Reshaping a minibinder against a Lysobacter META domain

The starting design is a 78-residue minibinder that lies across the loops and strands of its target, a META domain-containing protein from an unclassified Lysobacter. Nothing here has been measured: the structures and all effects on binding are computed predictions.

The target sequence, possibly one domain of the protein: MKIQAAVLSCLLAGCAASQSGAPATSPPQLEGTTWSLATATDSKGVIAALVNKPGKPLSVQFEAGRIGVRETCNVLNGQYVLTGNTMKIDRMISTMMACEPALMQADSEIARQLEGSSKVDMAGEQLVLKTAQGATLSFDRK

The starting binder: GSSNIVFYFRPPDAKLPVEATEEELREFLRTLDEEELEMALELFEEALEEGPPKNEENIEMEEEVIKILKEVLRERRA

The two are predicted to dock like this:
């Protein structure tokens, strides 16, 4: 008789070992951290405007209650409020330089993704934002 | 002329920046609260000092935006 190890793996993977009893005892400590974009996906797959932009991956920095975006065409900042694991940004402000279209598309897309409420998950070397627009943005610590 | 500075900004729902007149820029900036205006001013000043290399046209445009931001802030605080 073949008892599926998958059934036992399902119990191990889905249930007890990973998440039970792990209350949100401390909010993510975003202040003073800087992150480089690693992946960006939504329901349609990769968000090409963010991932395939020319140059280095874009970066985000959290400082003085603001999120800053660099390595795109313009520099962008927004005020953020973190309540538990929900980060809210009402508006992103950007400088106004004109660049090649792919870089300007990255500006527009990252501003669109960050505006609103995102769920924040920070674990060691990785930051994950699940945006109000339904995207998952994953970053590596710099 | 040198009096024709073209401003680019990203309206809501736009995928790319669009050109704006000085009056359109002022109208947009007046929709921001004082903390947003201060953040924008700091952002533009940082970009001039520490940002990527820019041609002179971009520098002139960003300096003019800084001037306008200071004017709108002064109006707000009056």
């Amino acid at each position: 008789m073949k008892i599926q190890a998958a059934v036992l793996s399902c119990l191990l993977a889905g249930c007890a070992a990973s998440q039970s009893g792990a209350p949100a005892t401390s909010p993510p400590q975003l202040e003073g951290t800087t992150w480089s974009l690693a992946t960006a996906t939504d329901s349609k797959g990769v968000i090409a405007a963010l991932v395939n932009k020319p140059g280095k991956p874009l970066s985000v920095q959290f400082e003085a209650g603001r999120i800053g975006v660099r390595e795109t065409c313009n520099v962008l900042n927004g005020q953020y409020v973190l309540t538990g694991n929900t980060m809210k940004i009402d508006r992103m402000i950007s400088t106004m330089m004109a660049c090649e279209p792919a870089l300007m598309q990255a500006d527009s897309e990252i501003a669109r993704q960050l505006e609103g409420s995102s769920k924040v998950d920070m674990a060691g070397e990785q930051l994950v934002l699940k945006t109000a627009q339904g995207a998952t943005l994953s970053f590596d610590r710099k | 002329g040198s009096s024709n500075i073209v401003f680019y900004f990203r309206p809501p729902d736009a995928k790319l920046p669009v050109e704006a007149t000085e009056e359109e820029l002022r109208e947009f900036l007046r929709t921001l609260d004082e903390e947003e205006l201060e953040m924008a001013l700091e952002l533009f000043e940082e970009a001039l000092e520490e940002g990527p290399p820019k041609n002179e046209e971009n520098i002139e445009m960003e300096e003019e935006v800084i001037k306008i931001l200071k004017e709108v802030l002064r109006e707000r605080r009056a």

The binder's second helix sets M39 and L43 against the target surface around N77 and I93, while its E36, E42 and E46 form salt bridges with target R91, R66 and R70. Binder F9, L25, F44 and M61 gather around M96, on a target loop. To one side, a binder loop carrying R10, L16 and P17 meets the target helix that holds M104, Q105 and S108.

Each mutant is made from the working design, meaning the best binder so far.

1. What does F44→M do in the second helix? Predicted binding is reduced, and the starting design stays. The phenylalanine rests against target S94, T95 and M96, whereas the methionine mutant cannot be placed on the target with confidence. A flexible chain may support this loop less well than a flat ring does.

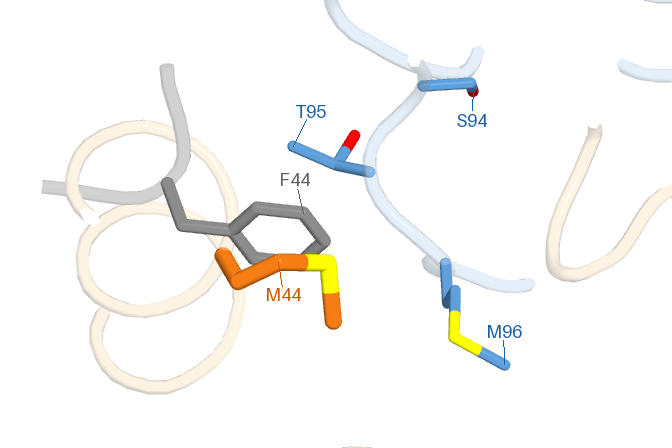
F44→M beside target S94, T95 and M96, with the old side chain gray, the new one orange and target residues blue. The close-ups each come from a single predicted structure, whose polar contacts are dashed; the description keeps to bonds found in a majority of the models.

2. How does F44→H + A47→I fare? Predicted binding is improved, and this becomes the working design. Histidine keeps the contacts with target T95 and M96 and hydrogen-bonds to the backbone of S94. One helical turn along, alanine only grazed target V75 and T95; isoleucine settles against both and reaches M97. Binder N58 and E62 also gain hydrogen bonds to the target loop's backbone. Either mutation, or both, could be responsible.

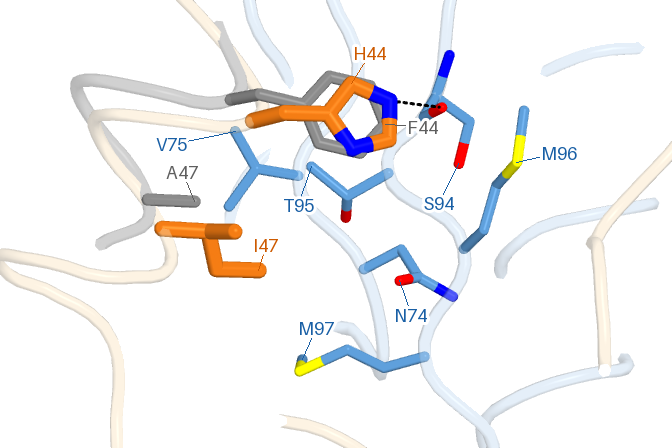
F44→H + A47→I with target N74, V75 and S94 through M97.

3. What follows from reversing a charge with E35→K? The mutation reduces predicted binding and is dropped. This second-helix glutamate lies against target Q79 and hydrogen-bonds to it, while lysine hardly reaches it. Lysine's side chain cannot accept a hydrogen bond from a glutamine amide, which may explain the loss.

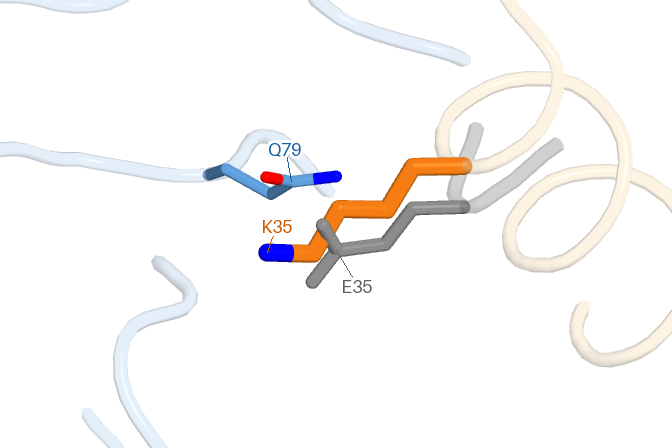
E35→K next to target Q79.

4. What about L16→E in the binder's loop? Predicted binding is reduced, so leucine stays. It leans on Q105 in the target helix, whereas glutamate only brushes Q105 and S108. A charged group probably prefers water to lying along the glutamine's carbon chain.

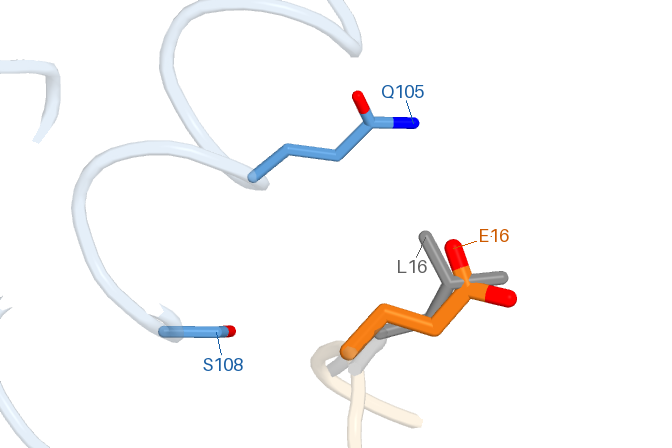
L16→E near target Q105 and S108.

5. How does the third helix take M61→V? Predicted binding improves, and valine joins the working design. Methionine touched target M96 and M97; valine touches only M96, and neighboring binder E62 gains a contact with target T95. The shorter side chain may let the helix sit more comfortably against the loop.

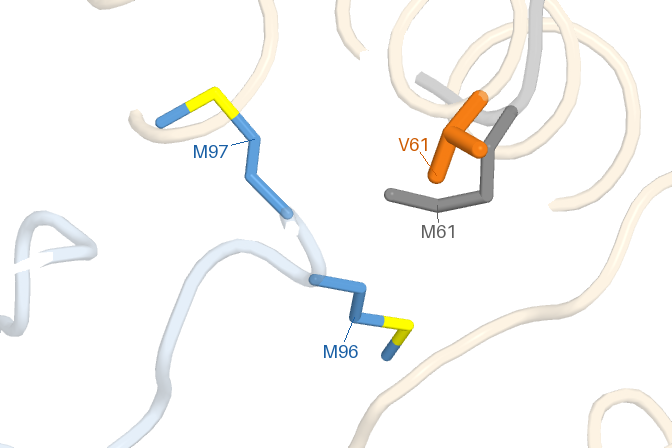
M61→V with target M96 and M97.

6. What happens with L25→V in the first helix? The result is improved predicted binding, and the mutation is carried forward. Both side chains contact target M96, so the differences lie elsewhere. Binder F7 now meets target M96, and binder Y8 meets target M104. Meanwhile binder H44 leaves target M96, and binder E62 loses its hydrogen bond to the target's M97 backbone. Valine may make room for the binder's first strand to move closer.

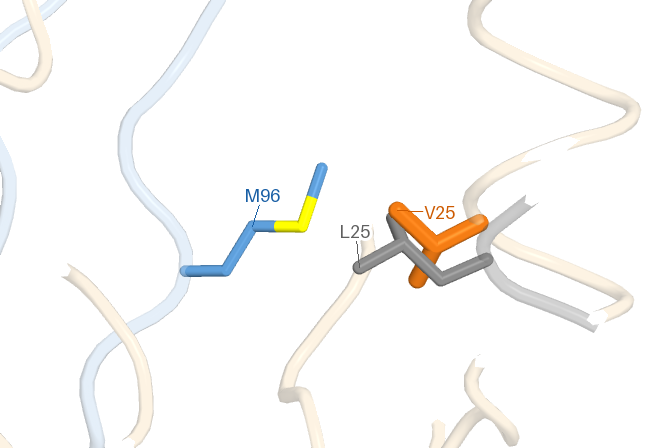
L25→V beside target M96.

7. What does L43→Y do in the middle of the second helix? Predicted binding is sharply reduced, and leucine is retained. It nestles between two stretches of the target, V75 to N77 and I93 to T95. With tyrosine, no reliable arrangement of the complex emerges, plausibly because the long, rigid side chain does not fit that space.

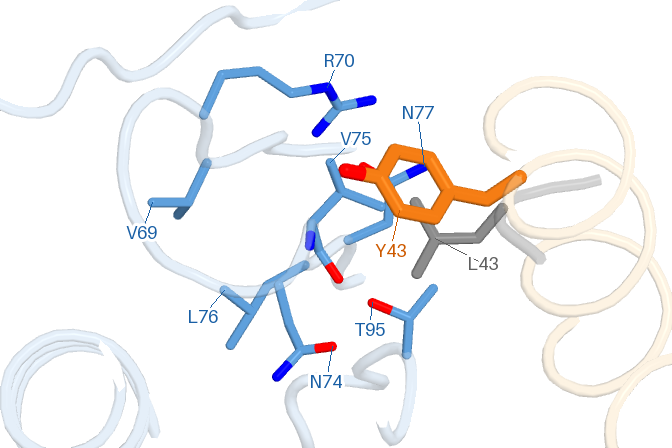
L43→Y laid onto the earlier design's pose, with target V69, R70, N74 through N77 and T95.

8. What if H44→F restores the original residue? Predicted binding is greatly reduced, so histidine stays. Phenylalanine contacts target S94, T95 and M96 but cannot make histidine's hydrogen bond to the S94 backbone, and binder L43 loses touch with that serine too. This isolates position 44 as important in the working design, and suggests that a smaller, polar ring suits the loop's exposed backbone.

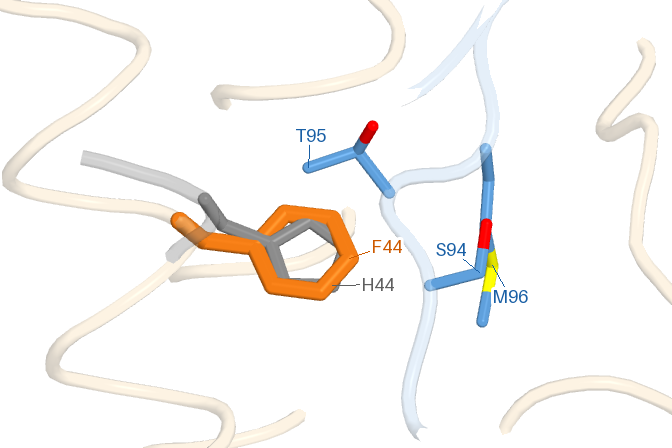
H44→F against target S94, T95 and M96.

9. How does P17→G + M39→Q turn out? The pair strongly reduces predicted binding and is discarded. The loop proline rested on target M104, while glycine merely skims S108. In the second helix, methionine spanned target R66, N77, G78, Q79 and I93, of which glutamine keeps only R66. The salt bridge from binder E46 to target R70 also goes. A looser loop and poorer nonpolar packing could both contribute.

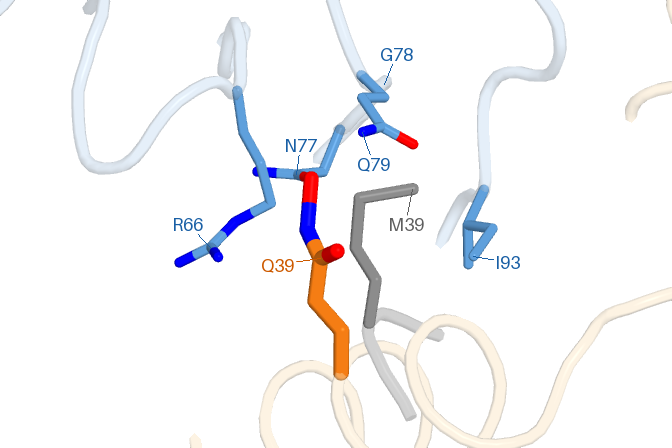
M39→Q with target R66, N77, G78, Q79 and I93.

10. What comes of N58→Y in the third helix? Predicted binding is much reduced, and the working design stands. Asparagine lies against target M97 and hydrogen-bonds to the backbone of A98. The tyrosine mutant's placement is uncertain, but a bulky ring probably cannot reproduce the amide's close approach to the backbone.

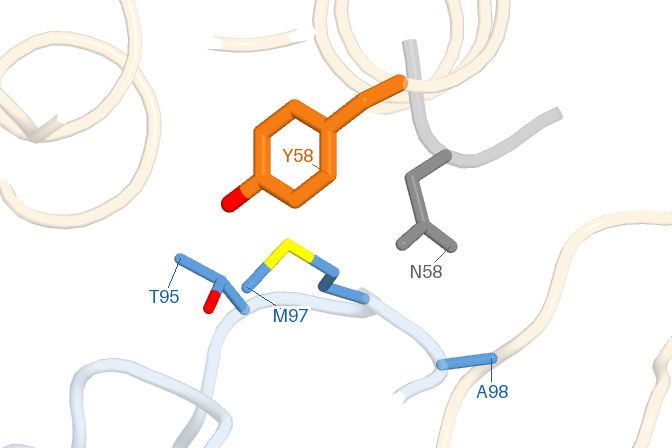
N58→Y near target T95, M97 and A98.

11. What is the effect of removing two negative charges with D13→N + E42→I? Predicted binding is essentially unchanged, and neither mutation is kept. Binder loop position 13 has no lasting target contact either way. In the second helix, isoleucine gives up the salt bridge to target R66, and E35 lets go of target Q79, while binder K15 gains a backbone hydrogen bond to target S108. The bridge may be dispensable, or gains and losses may cancel.

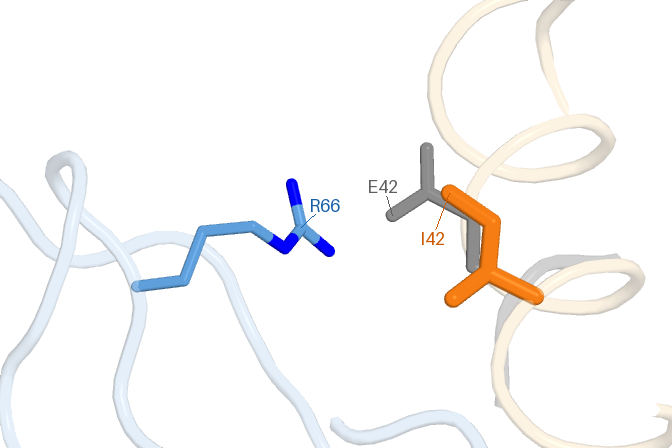
E42→I beside target R66.

12. How does the third helix respond to N58→Q + E60→R? Predicted binding is improved, and both mutations enter the working design. Like asparagine, glutamine touches target M97 and hydrogen-bonds to the A98 backbone. Binder position 60 makes no consistent contact with the target before or after. The contacts therefore do not explain the gain, and neither mutation can be credited alone.

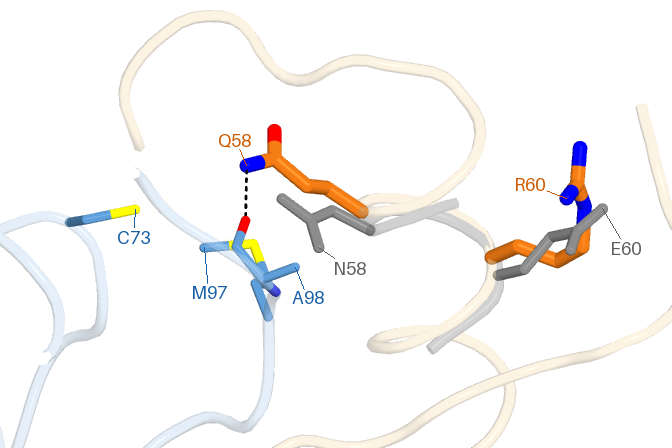
N58→Q + E60→R with target C73, M97 and A98.

13. What about Y8→F + E46→S? Predicted binding is heavily reduced, and the pair is left behind. In the binder's first strand, Y8 makes a backbone-to-backbone hydrogen bond with target M96 and contacts M97, A98 and M104. In the second helix, E46 pairs with target R70. The mutant has no dependable pose, and the cause could be the missing hydroxyl, the missing charge or both.

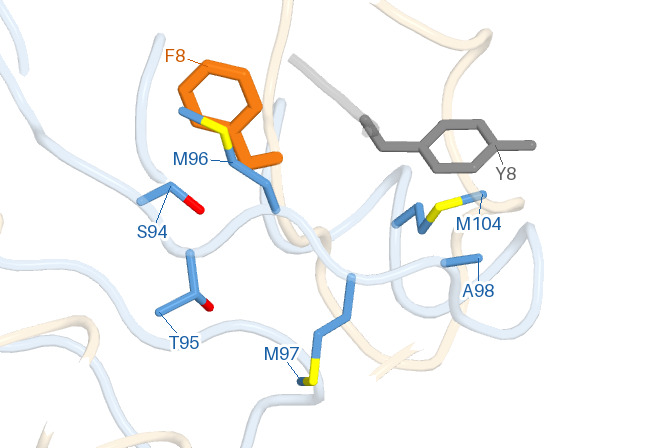
Y8→F laid onto the earlier design's pose, with target S94 through A98 and M104.

14. What does E42→R + L43→W do to the second helix? It reduces predicted binding by a wide margin and is not adopted. Arginine loses the salt bridge and brings a like charge near target R66. Tryptophan keeps leucine's contacts with target V75, N77, I93 and T95, but not L76 or S94. Binder E36 picks up target R66, yet binder Y8 loses its hold on target M96, M97 and M104. The large ring may shift the whole binder, though the charge reversal could share the blame.

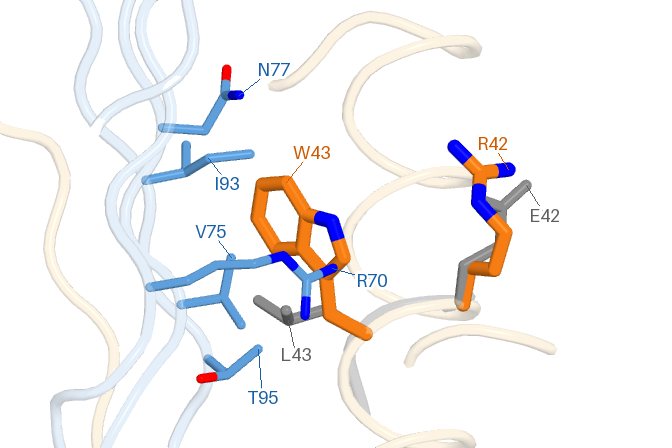
E42→R + L43→W with target R70, V75, N77, I93 and T95, the old binder laid onto the new pose.

15. Where does Y8→L + L43→E lead? Predicted binding is greatly reduced, so both original residues remain. The mutant cannot be positioned reliably. Leucine removes the ring that lay by target M97, A98 and M104, and glutamate would put a charge into the snug site by target V75 and I93. Either could plausibly be costly.

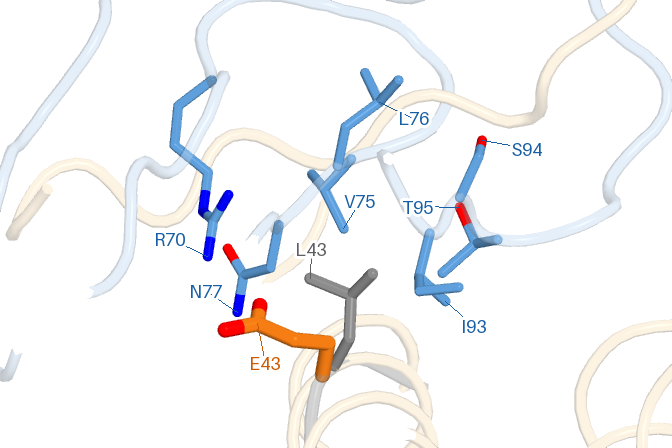
L43→E laid onto the earlier design's pose, with target R70, V75 through N77 and I93 through T95.

16. How does E36→Y + V61→D compare? Predicted binding is steeply reduced, and neither mutation goes forward. Binder E36 formed a salt bridge with target R91, and binder V61 sat against target M96. No trustworthy pose emerges for the mutant. Losing the ion pair and placing a charge beside a nonpolar methionine are both possible causes.

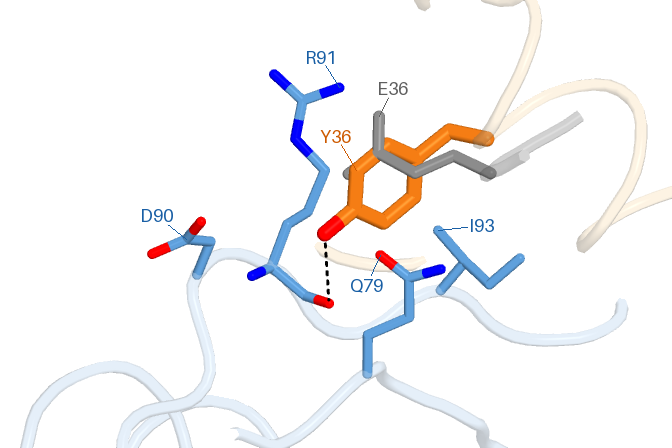
E36→Y near target Q79, D90, R91 and I93.

17. What happens to the binder's loop with P17→V? Predicted binding is sharply reduced, and proline keeps its place against target M104. Valine is similar in size and also nonpolar, yet it leaves the binder's position unresolved. Proline's constraint on the backbone may be what matters, which would also fit the earlier mutant with glycine here.

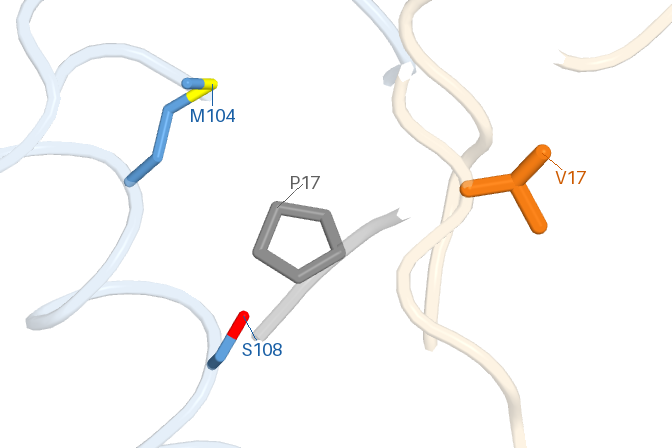
P17→V laid onto the earlier design's pose, with target M104 and S108.

18. What does E62→V do in the third helix? Predicted binding is reduced, so glutamate stays. It contacts target T95 and M97 and hydrogen-bonds to the backbone of M96, whereas valine keeps only the M97 contact. Binder Y8 also slips off target M97, and binder L43 off target I93. The hydrogen bond probably helps keep the wider interface aligned.

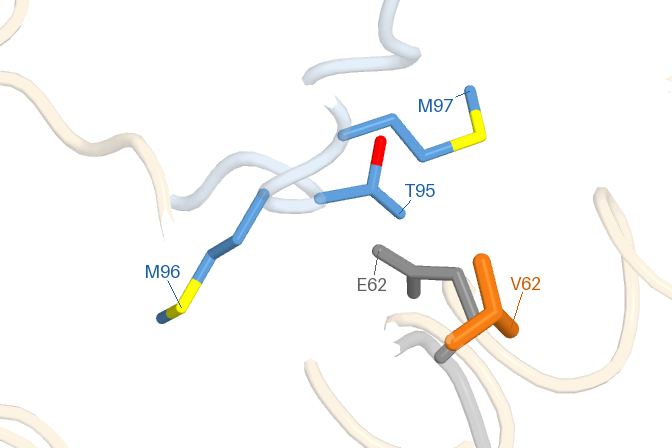
E62→V beside target T95, M96 and M97.

The best design overall is mutant 12, which carries L25→V + F44→H + A47→I + N58→Q + E60→R + M61→V. Its predicted binding is greatly improved over the start, and its interface is modelled with confidence.

Its sequence: GSSNIVFYFRPPDAKLPVEATEEEVREFLRTLDEEELEMALELHEEILEEGPPKNEEQIRVEEEVIKILKEVLRERRA

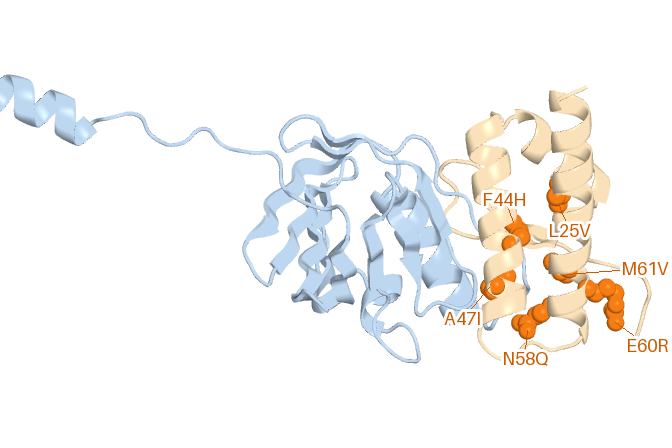
The whole final complex, with the target pale blue, the binder pale orange and side chains that differ from the start as orange spheres.

The predictions favor a binder that wraps the target's S94 to A98 loop, matching its side chains with nonpolar groups and its backbone with polar ones. Compact valines at binder positions 25 and 61 flank target M96, while binder Y8 runs along the loop and I47 meets target V75, T95 and M97. An amide at binder position 58 and glutamate at 62 supply hydrogen bonds to the loop's backbone. Histidine is preferred at 44, although its hydrogen bond to target S94 is not evident in the final model.

Beyond that loop, the predictions favor keeping the binder's L43 in its close-fitting site, L16 and P17 against the target helix, and E35 beside target Q79. Binder Y8, E36, M39 and E46 also look worth preserving, though each was changed only as part of a pair, while E42 appears more negotiable. The changes to avoid are large rings at binder positions 43 and 58, replacement of the loop proline, and new charges where nonpolar side chains rest on the target.